User: The target is translation machinery-associated protein 16 from Agaricomycetes, possibly just one domain of it.

Target sequence: MAPASTSKAAAATKKVKKEKLFHPASRKAGQLARHALRKGKLVDLYGFFYHAVPEEGVLTLEELHHIISDVWLTRFDEELEAERSARRKGRPKSAKEMKLEELKLREAEIYRTGMEVIDLTHPPTVELFRRWDQKEVAFIQLLRFIRIFSTDPQLALVSRPGKHLSITVPPPVPDDAMDLAEENEIKFA

Starting nanobody sequence: QVQLQESGGGLVQAGGSLRLSCAASRSRLYAYTVNWYRQPPGMQRELVATIFVSLNTKYADSVKGRFTISRDRARNTVYLQMNSLKPEDTGVYYCNAIDLFKPRFGKGDYWGQGTQVTVSS

The predicted pose of the binder on its target:
């Protein structure tokens, strides 16, 4: 039987993505700007992981948490320290310092409430990921993703099972098997 | 700008042990892939060991089982523990750090000045 914790994690994930506080016209422009910025941040995140995985094997969940918490989330720490050191005593924080601090807080909150990442613990996904051209995000969308939490490091919820043929196996309860076959032929052209 | 300083080299008898250290200034070394290379007398520099940001490790076949690379985050230092040393381990050992966020520009590839290891028979 599927435990209720899977439902709870899914609900928490939806809650984290809720948008707030925009006028209708300003909201549409803000949504487009956030979408473009999010795509750029995702390419940076995927590029980081591409270079962080070893040439052989997969990561354990513990290792995946390690590279997120100790490497990815701290990537601006040197730049932030430089801003702090350059500030004269008694002066207010620079705009750059405040922006970096806000970004770190936001990313820590996403990690606490459910960060969606490529499933680098899944051998077929990692094998495919190593073949990525480091440019086309559409390829990444075919991979398996998990949602992981800084507060429960042993928990990993599959958020996207993966659409690439090398990942899919005949499902125990088939839904759209015909769509998968057509999708695979189209997506690699 | 990462500045790397190796230490811990010296003269040791075959079968002995040394621990090399690679310390960084101005950067957090745990955010870098770190390699140890060595250059034997009159030979090309060769890769000895790697520690990835994931903490996975890789070793040259010639040192596997005798050398251990590790990180100490609190001291911002990477170590190379070298046990059962042989005369062929003699050379200048270099620390190399690679910034994974800037690999395509070549700017994230930093080298120390090296530390001499001499293993006498």
């Amino acid at each position: 039987m599927a435990p209720a914790s899977t439902s709870k994690a899914a609900a928490a994930t939806k809650k984290v993505k809720k948008e707030k506080l925009f006028h209708p016209a300003s909201r549409k422009a803000g949504q487009l700007a956030r979408h473009a910025l999010r795509k750029g941040k995702l390419v940076d995140l995927y590029g980081f992981f591409y270079h962080a995985v070893p040439e052989e094997g997969v990561l354990t969940l513990e290792e995946l948490h390690h590279i997120i918490s100790d490497v990815w989330l701290t990537r601006f720490d040197e730049e932030l320290e430089a801003e702090r050191s350059a500030r004269r005593k008694g002066r207010p924080k620079s705009a750059k310092e405040m922006k970096l601090e806000e970004l770190k807080l936001r990313e820590a909150e996403i990690y606490r409430t459910g960060m969606e990442v490529i499933d680098l613990t899944h051998p077929p996904t990692v094998e495919l990921f190593r073949r990525w051209d480091q440019k086309e995000v559409a390829f990444i969308q075919l991979l398996r993703f998990i949602r992981i939490f800084s507060t429960d490091p042993q928990l990993a919820l599959v958020s996207r099972p993966g659409k690439h043929l090398s990942i899919t196996v005949p499902p125990p309860v088939p839904d759209d098997a015909m769509d998968l076959a057509e999708e695979n032929e189209i997506k690699f052209a | 700008q990462v500045q790397l300083q190796e230490s811990g080299g010296g003269l040791v008898q075959a079968g002995g042990s040394l621990r090399l250290s690679c310390a960084a200034s101005r950067s957090r070394l745990y955010a870098y892939t770190v390699n140890w290379y060595r250059q034997p007398p009159g030979m090309q520099r060769e890769l000895v060991a790697t520690i990835f940001v994931s903490l996975n490790t890789k070793y040259a076949d010639s040192v596997k089982g005798r050398f251990t690379i590790s990180r100490d985050r609190a001291r911002n230092t990477v170590y190379l523990q070298m046990n059962s040393l042989k005369p062929e381990d003699t050379g200048v050992y270099y620390c190399n750090a690679i910034d994974l966020f800037k690999p395509r520009f070549g700017k994230g590839d930093y080298w120390g000045q090296g530390t001499q290891v001499t293993v006498s028979s």

Where does the nanobody sit?

Model: On a mostly helical surface, where the target's Phe48, Ala52, Ile67, Val71 and Trp72 lie among acidic residues such as Glu55, Glu63, Asp70 and Glu78. Numbering runs sequentially along each chain, without an antibody scheme. All structures and binding effects here are computed, not measured, and may be mistaken.

User: Do aspartate in place of Arg28 and histidine in place of Asn56 make the nanobody a weaker binder?

Model: Yes, it is predicted to be weaker. The binder's CDR1 residue 28 keeps its backbone hydrogen bond to the target's Glu78, but now puts a negative charge beside it. His56, in CDR2, rests on the target's Pro54 as asparagine does. Repulsion is plausible, though neither mutation is isolated. The starting design remains the parent.

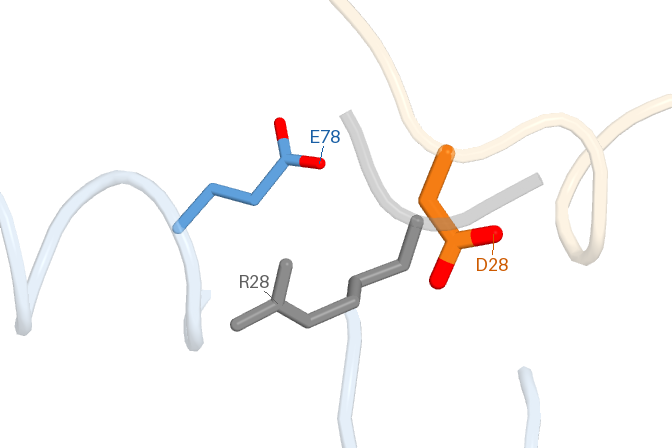
Aspartate in place of Arg28 near Glu78, with the old side chain gray, the new one orange and target residues blue. Only one of the repeated predictions is pictured each time, with dashes for its possible hydrogen bonds; the text counts only contacts that most of the models share.

User: Is it correct that glutamate in place of Arg28 outperforms the parent?

Model: Incorrect; it is predicted to underperform badly and is dropped. With no reliable pose, there are no new contacts to read, but an acid is probably unwelcome so near the target's Glu78.

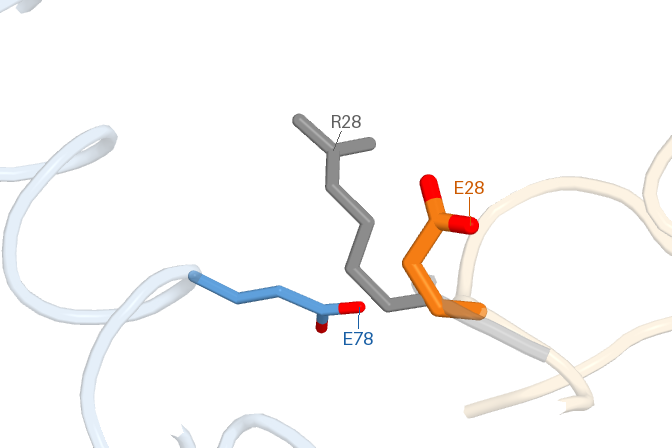
Glutamate in place of Arg28, with the target's Glu78.

User: Is isoleucine in place of Phe101 predicted to strengthen or weaken binding?

Model: Neither; predicted binding stays about the same. In CDR3, the binder's Phe101 lies against the target's Phe48, Val71, Trp72 and Arg75. Isoleucine reaches all but Val71, suggesting that a sizeable aliphatic group can substitute for the ring. The parent keeps phenylalanine.

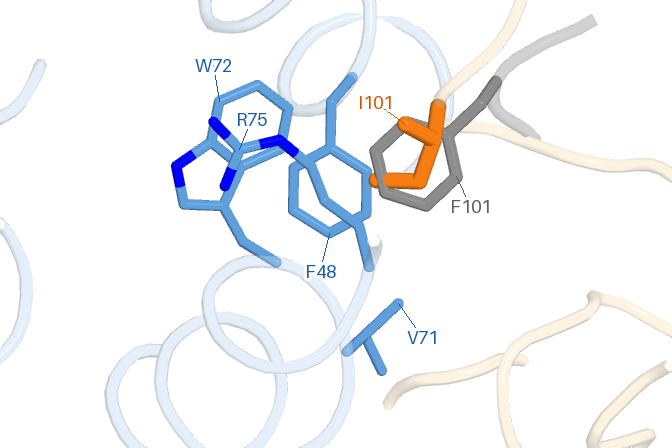
Isoleucine in place of Phe101, with the target's Phe48, Val71, Trp72 and Arg75.

User: Does the nanobody bind better with asparagine in place of Pro103?

Model: No, about the same in the prediction. This CDR3 proline has no consistent contact, and asparagine only grazes the target's His51. The binder's Arg104 gains a salt bridge to the target's Asp44 without evident benefit, so proline stays.

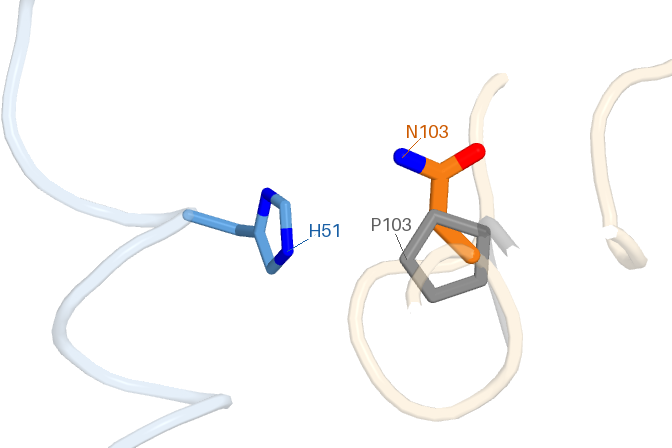
Asparagine in place of Pro103, with the target's His51.

User: Do arginine in place of Ser27 and histidine in place of Val53 undermine what the parent does well?

Model: Yes, severely, according to the prediction, which finds no dependable pose. In the parent, Ser27 only brushes the target's Glu78, while Val53 nestles against the target's Ala52 and Ile67. A larger, polar ring may fit poorly there, but either mutation could be responsible. Both are discarded.

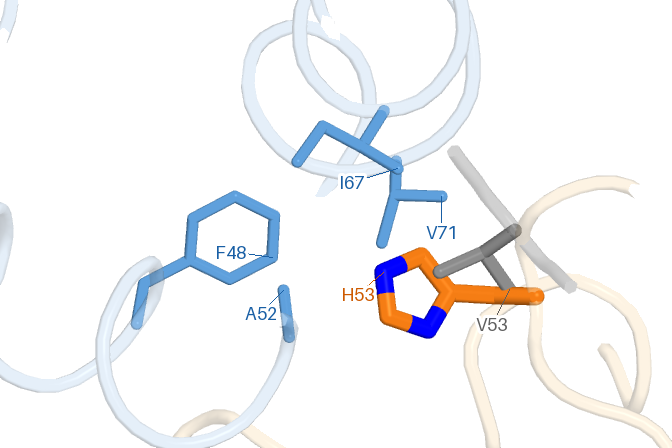
Histidine in place of Val53, with the target's Phe48, Ala52, Ile67 and Val71.

User: Do histidine in place of Tyr30 and glutamine in place of Asn56 weaken binding?

Model: No, predicted binding is much stronger, and this mutant becomes the parent. The binder's Gln56 keeps the contact with the target's Pro54 and adds hydrogen bonds to Glu63 and the Val58 backbone. Its extra methylene probably brings the amide within reach. In CDR1, Tyr30 leans on the target's Asp70, whereas histidine only skims Asp70 and Val71. The contacts point to glutamine, but the credit belongs to the pair.

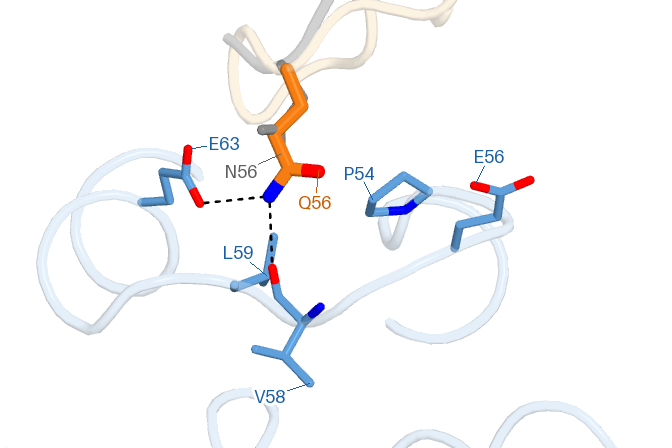
Glutamine in place of Asn56, with the target's Pro54, Glu56, Val58, Leu59 and Glu63.

User: Is it fair to say that asparagine in place of Gln56, with tryptophan in place of Phe101, outperforms this parent?

Model: No; it is predicted to fall far short, and the parent stands. The shorter asparagine loses both hydrogen bonds. Tryptophan meets the target's Arg75 and Phe76 but leaves Phe48, Val71 and Trp72, perhaps because it is too bulky. Either loss could matter.

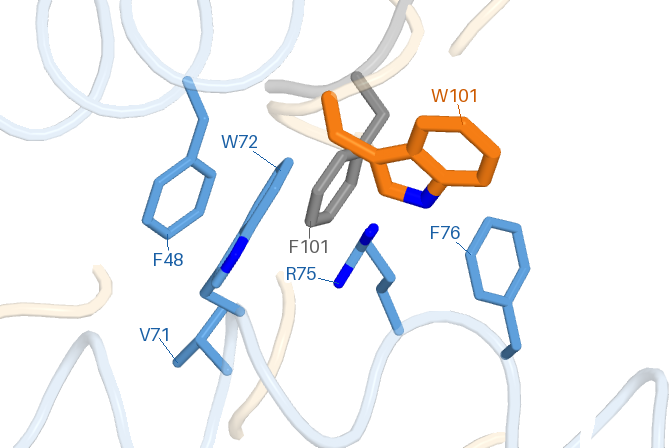
Tryptophan in place of Phe101, with the target's Phe48, Val71, Trp72, Arg75 and Phe76.

User: Do alanine in place of Ser27 and tyrosine in place of Arg28 strengthen or weaken binding?

Model: They are predicted to weaken it, so neither is kept. In this parent, Arg28 hydrogen-bonds to the target's Thr74 and forms a salt bridge with Glu78. Tyrosine merely lies against Glu78, and alanine loses serine's faint contact with it. The pose also shifts, making the cause hard to assign.

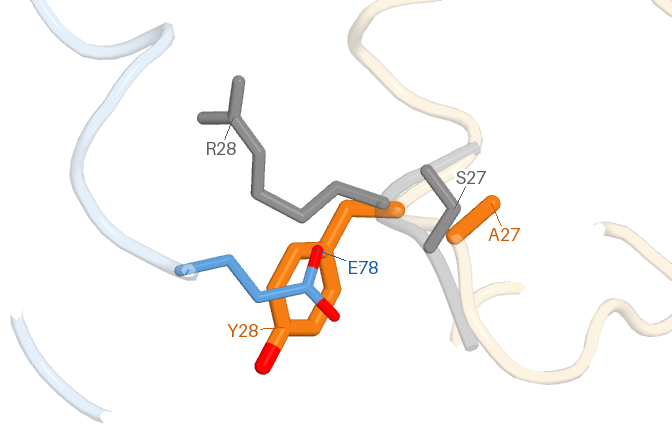
Tyrosine in place of Arg28 and alanine in place of Ser27 near the target's Glu78, with the old binder laid onto the new pose.

User: Does the nanobody bind better with alanine in place of Phe101?

Model: No, worse in the prediction, so phenylalanine stays. Alanine still touches the target's Phe48 and Arg75 but misses Val71 and Trp72, and new hydrogen bonds elsewhere do not compensate. Since isoleucine is tolerated, a methyl group probably covers too little of this hydrophobic patch.

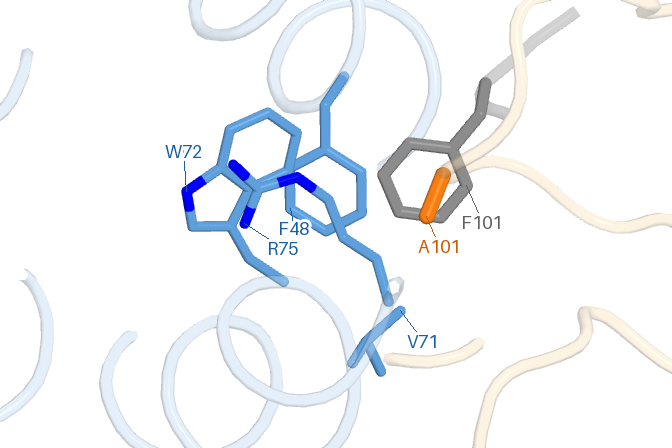
Alanine in place of Phe101, with the target's Phe48, Val71, Trp72 and Arg75.

User: Does tryptophan in place of Phe52 undermine the parent's binding?

Model: No, it is predicted to build on it, and this mutant is the new parent. The CDR2 phenylalanine rests on the target's Pro54, while tryptophan spans both Pro54 and Glu55. The broader ring likely covers more of that loop.

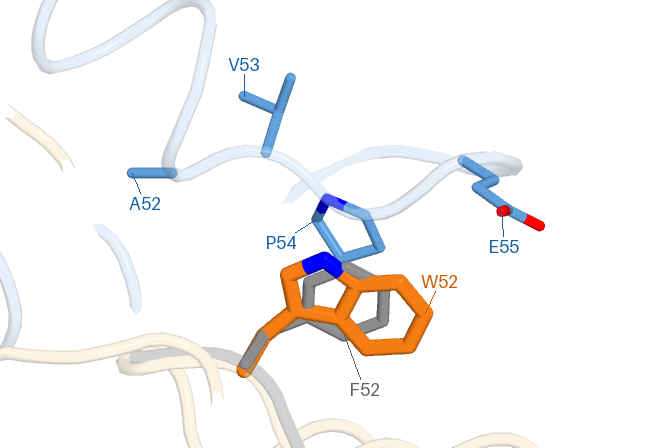
Tryptophan in place of Phe52, with the target's Ala52, Val53, Pro54 and Glu55.

User: Does isoleucine in place of Arg26 make it a weaker binder?

Model: No, predicted binding is essentially unchanged. This CDR1 arginine hardly reaches the target's Glu78, and isoleucine makes no lasting contact, so the position seems peripheral. The parent keeps arginine.

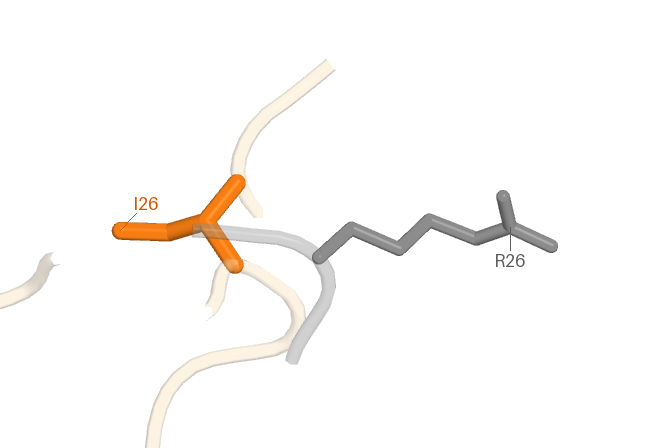
Isoleucine in place of Arg26, with no target residue close enough to be drawn.

User: Is it correct that leucine in place of Ser54 outperforms the parent?

Model: Incorrect; it is predicted to do far worse and is set aside. The CDR2 serine sits against the target's Glu63. Leucine also reaches Leu59 and Ile67, but the pose moves: the binder's Val53 leaves the target's Ala52, and the binder's Gln56 loses its hydrogen bond to the Val58 backbone. The added bulk apparently displaces useful neighbors.

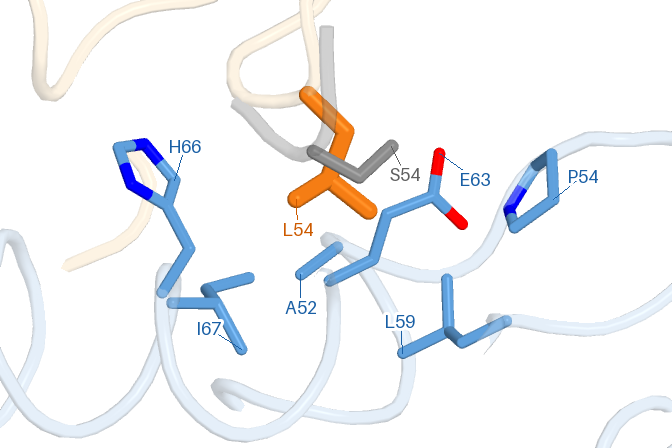
Leucine in place of Ser54, with the target's Ala52, Pro54, Leu59, Glu63, His66 and Ile67.

User: Do methionine in place of Val53 and histidine in place of Leu100 strengthen or weaken binding?

Model: They are predicted to weaken it greatly, and neither is carried forward. Methionine trades the target's Ile67 for Phe48, keeping Ala52 and Val71. In CDR3, Leu100 covers the target's Phe48, His51 and Ala52, while histidine retains only His51. Disturbed hydrophobic packing is a likely cause, though the two effects cannot be separated.

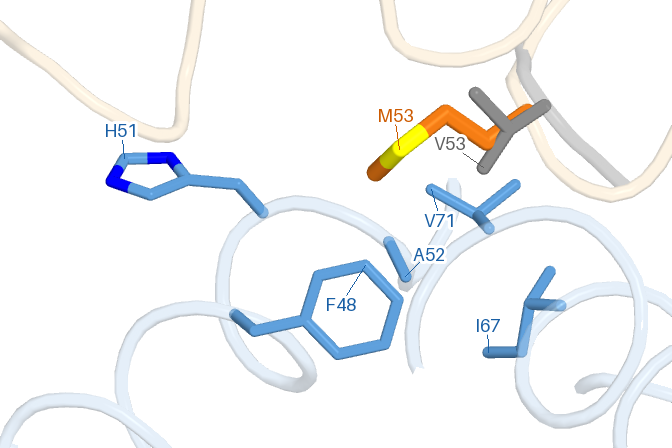
Methionine in place of Val53, with the target's Phe48, His51, Ala52, Ile67 and Val71.

User: Does the nanobody bind better with isoleucine in place of Pro103?

Model: Yes, better in the prediction, making this mutant the parent. Isoleucine settles against the target's His51, which proline does not steadily reach and asparagine only grazes. A branched nonpolar side chain seems to suit that ring. The binder's Ser54 also gains contact with the target's Ile67.

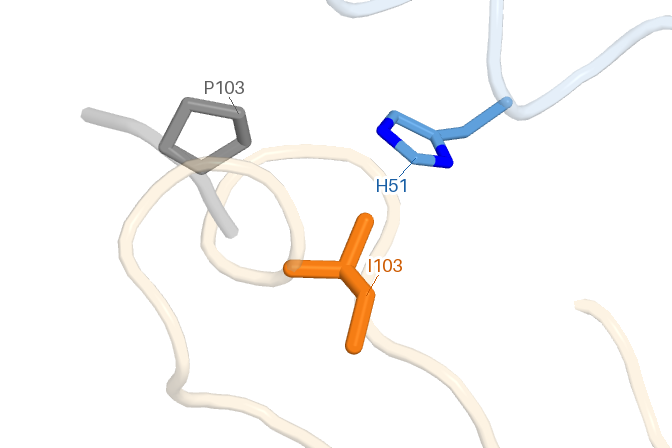
Isoleucine in place of Pro103 near the target's His51, with the old binder laid onto the new pose.

User: Does phenylalanine in place of Arg28 undermine this parent?

Model: No, it is predicted to keep pace, though arginine is retained. The hydrogen bonds to the target's Thr74 and Glu78 vanish, and phenylalanine finds no stable partner. The contacts do not explain this tolerance; avoiding negative charge here may matter more than keeping those bonds.

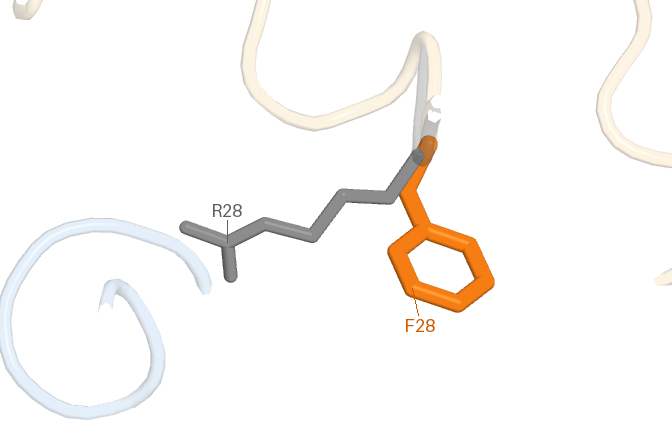
Phenylalanine in place of Arg28, with the old binder laid onto the new pose and no target residue close enough to be drawn.

User: Do threonine in place of Ser27 and glycine in place of Arg104 weaken binding?

Model: No, predicted binding holds about level, and the parent stays. Threonine, like serine, just brushes the target's Glu78. Glycine gives up the CDR3 arginine's salt bridge to the target's Asp44 and its packing against Val43 and Gly47, only skimming His51 and Gln134. Those lost contacts may contribute little.

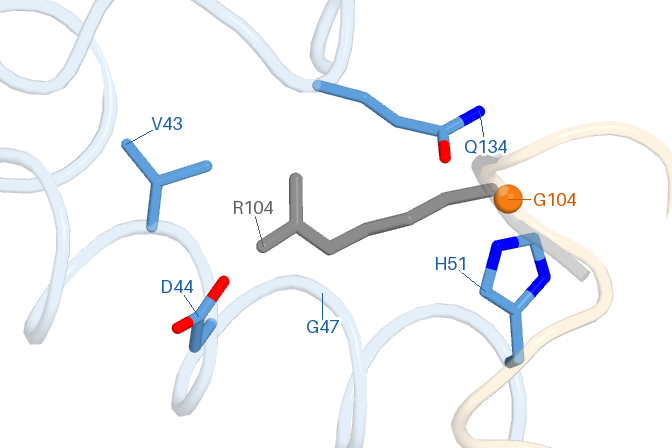
Glycine in place of Arg104, with the target's Val43, Asp44, Gly47, His51 and Gln134.

User: Which design is best overall?

Model: The one carrying His30, Trp52, Gln56 and Ile103. It has a confidently modelled interface and is predicted to bind far better than the starting nanobody.

Final sequence: QVQLQESGGGLVQAGGSLRLSCAASRSRLHAYTVNWYRQPPGMQRELVATIWVSLQTKYADSVKGRFTISRDRARNTVYLQMNSLKPEDTGVYYCNAIDLFKIRFGKGDYWGQGTQVTVSS

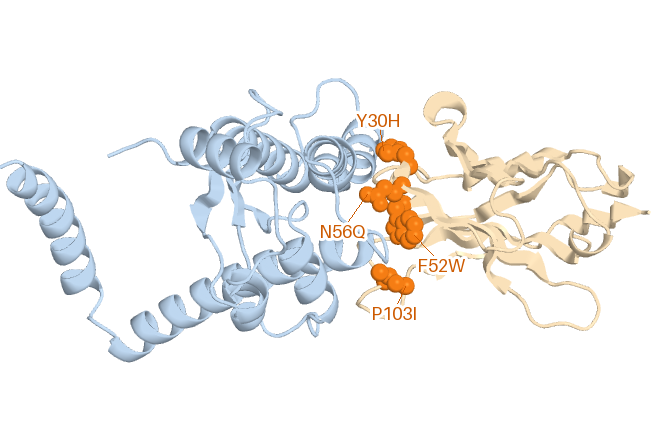
The whole final complex, with the target pale blue, the binder pale orange and side chains that differ from the start as orange spheres.

User: What does this target want from a binder?

Model: The predictions favor a hydrophobic center, with the binder's Val53, Leu100 and Phe101 covering the target's Phe48, Ala52, Ile67, Val71 and Trp72. Isoleucine also serves at 101, and a branched nonpolar residue at 103 suits the target's His51. In CDR2 they favor a broad aromatic at 52 over the target's Pro54 and Glu55, a small residue at 54, and glutamine at 56 reaching the target's Glu63 and Val58, though glutamine's gain comes paired with His30. The binder's Lys58 and framework Arg73 form salt bridges to the target's Glu55 and Asp70, but their value is untested.

The predictions argue against an acid at 28, leucine's bulk at 54 and alanine at 101. Less certainly, since they appear only in double mutants, they disfavor histidine or methionine at 53, histidine at 100 and tryptophan at 101.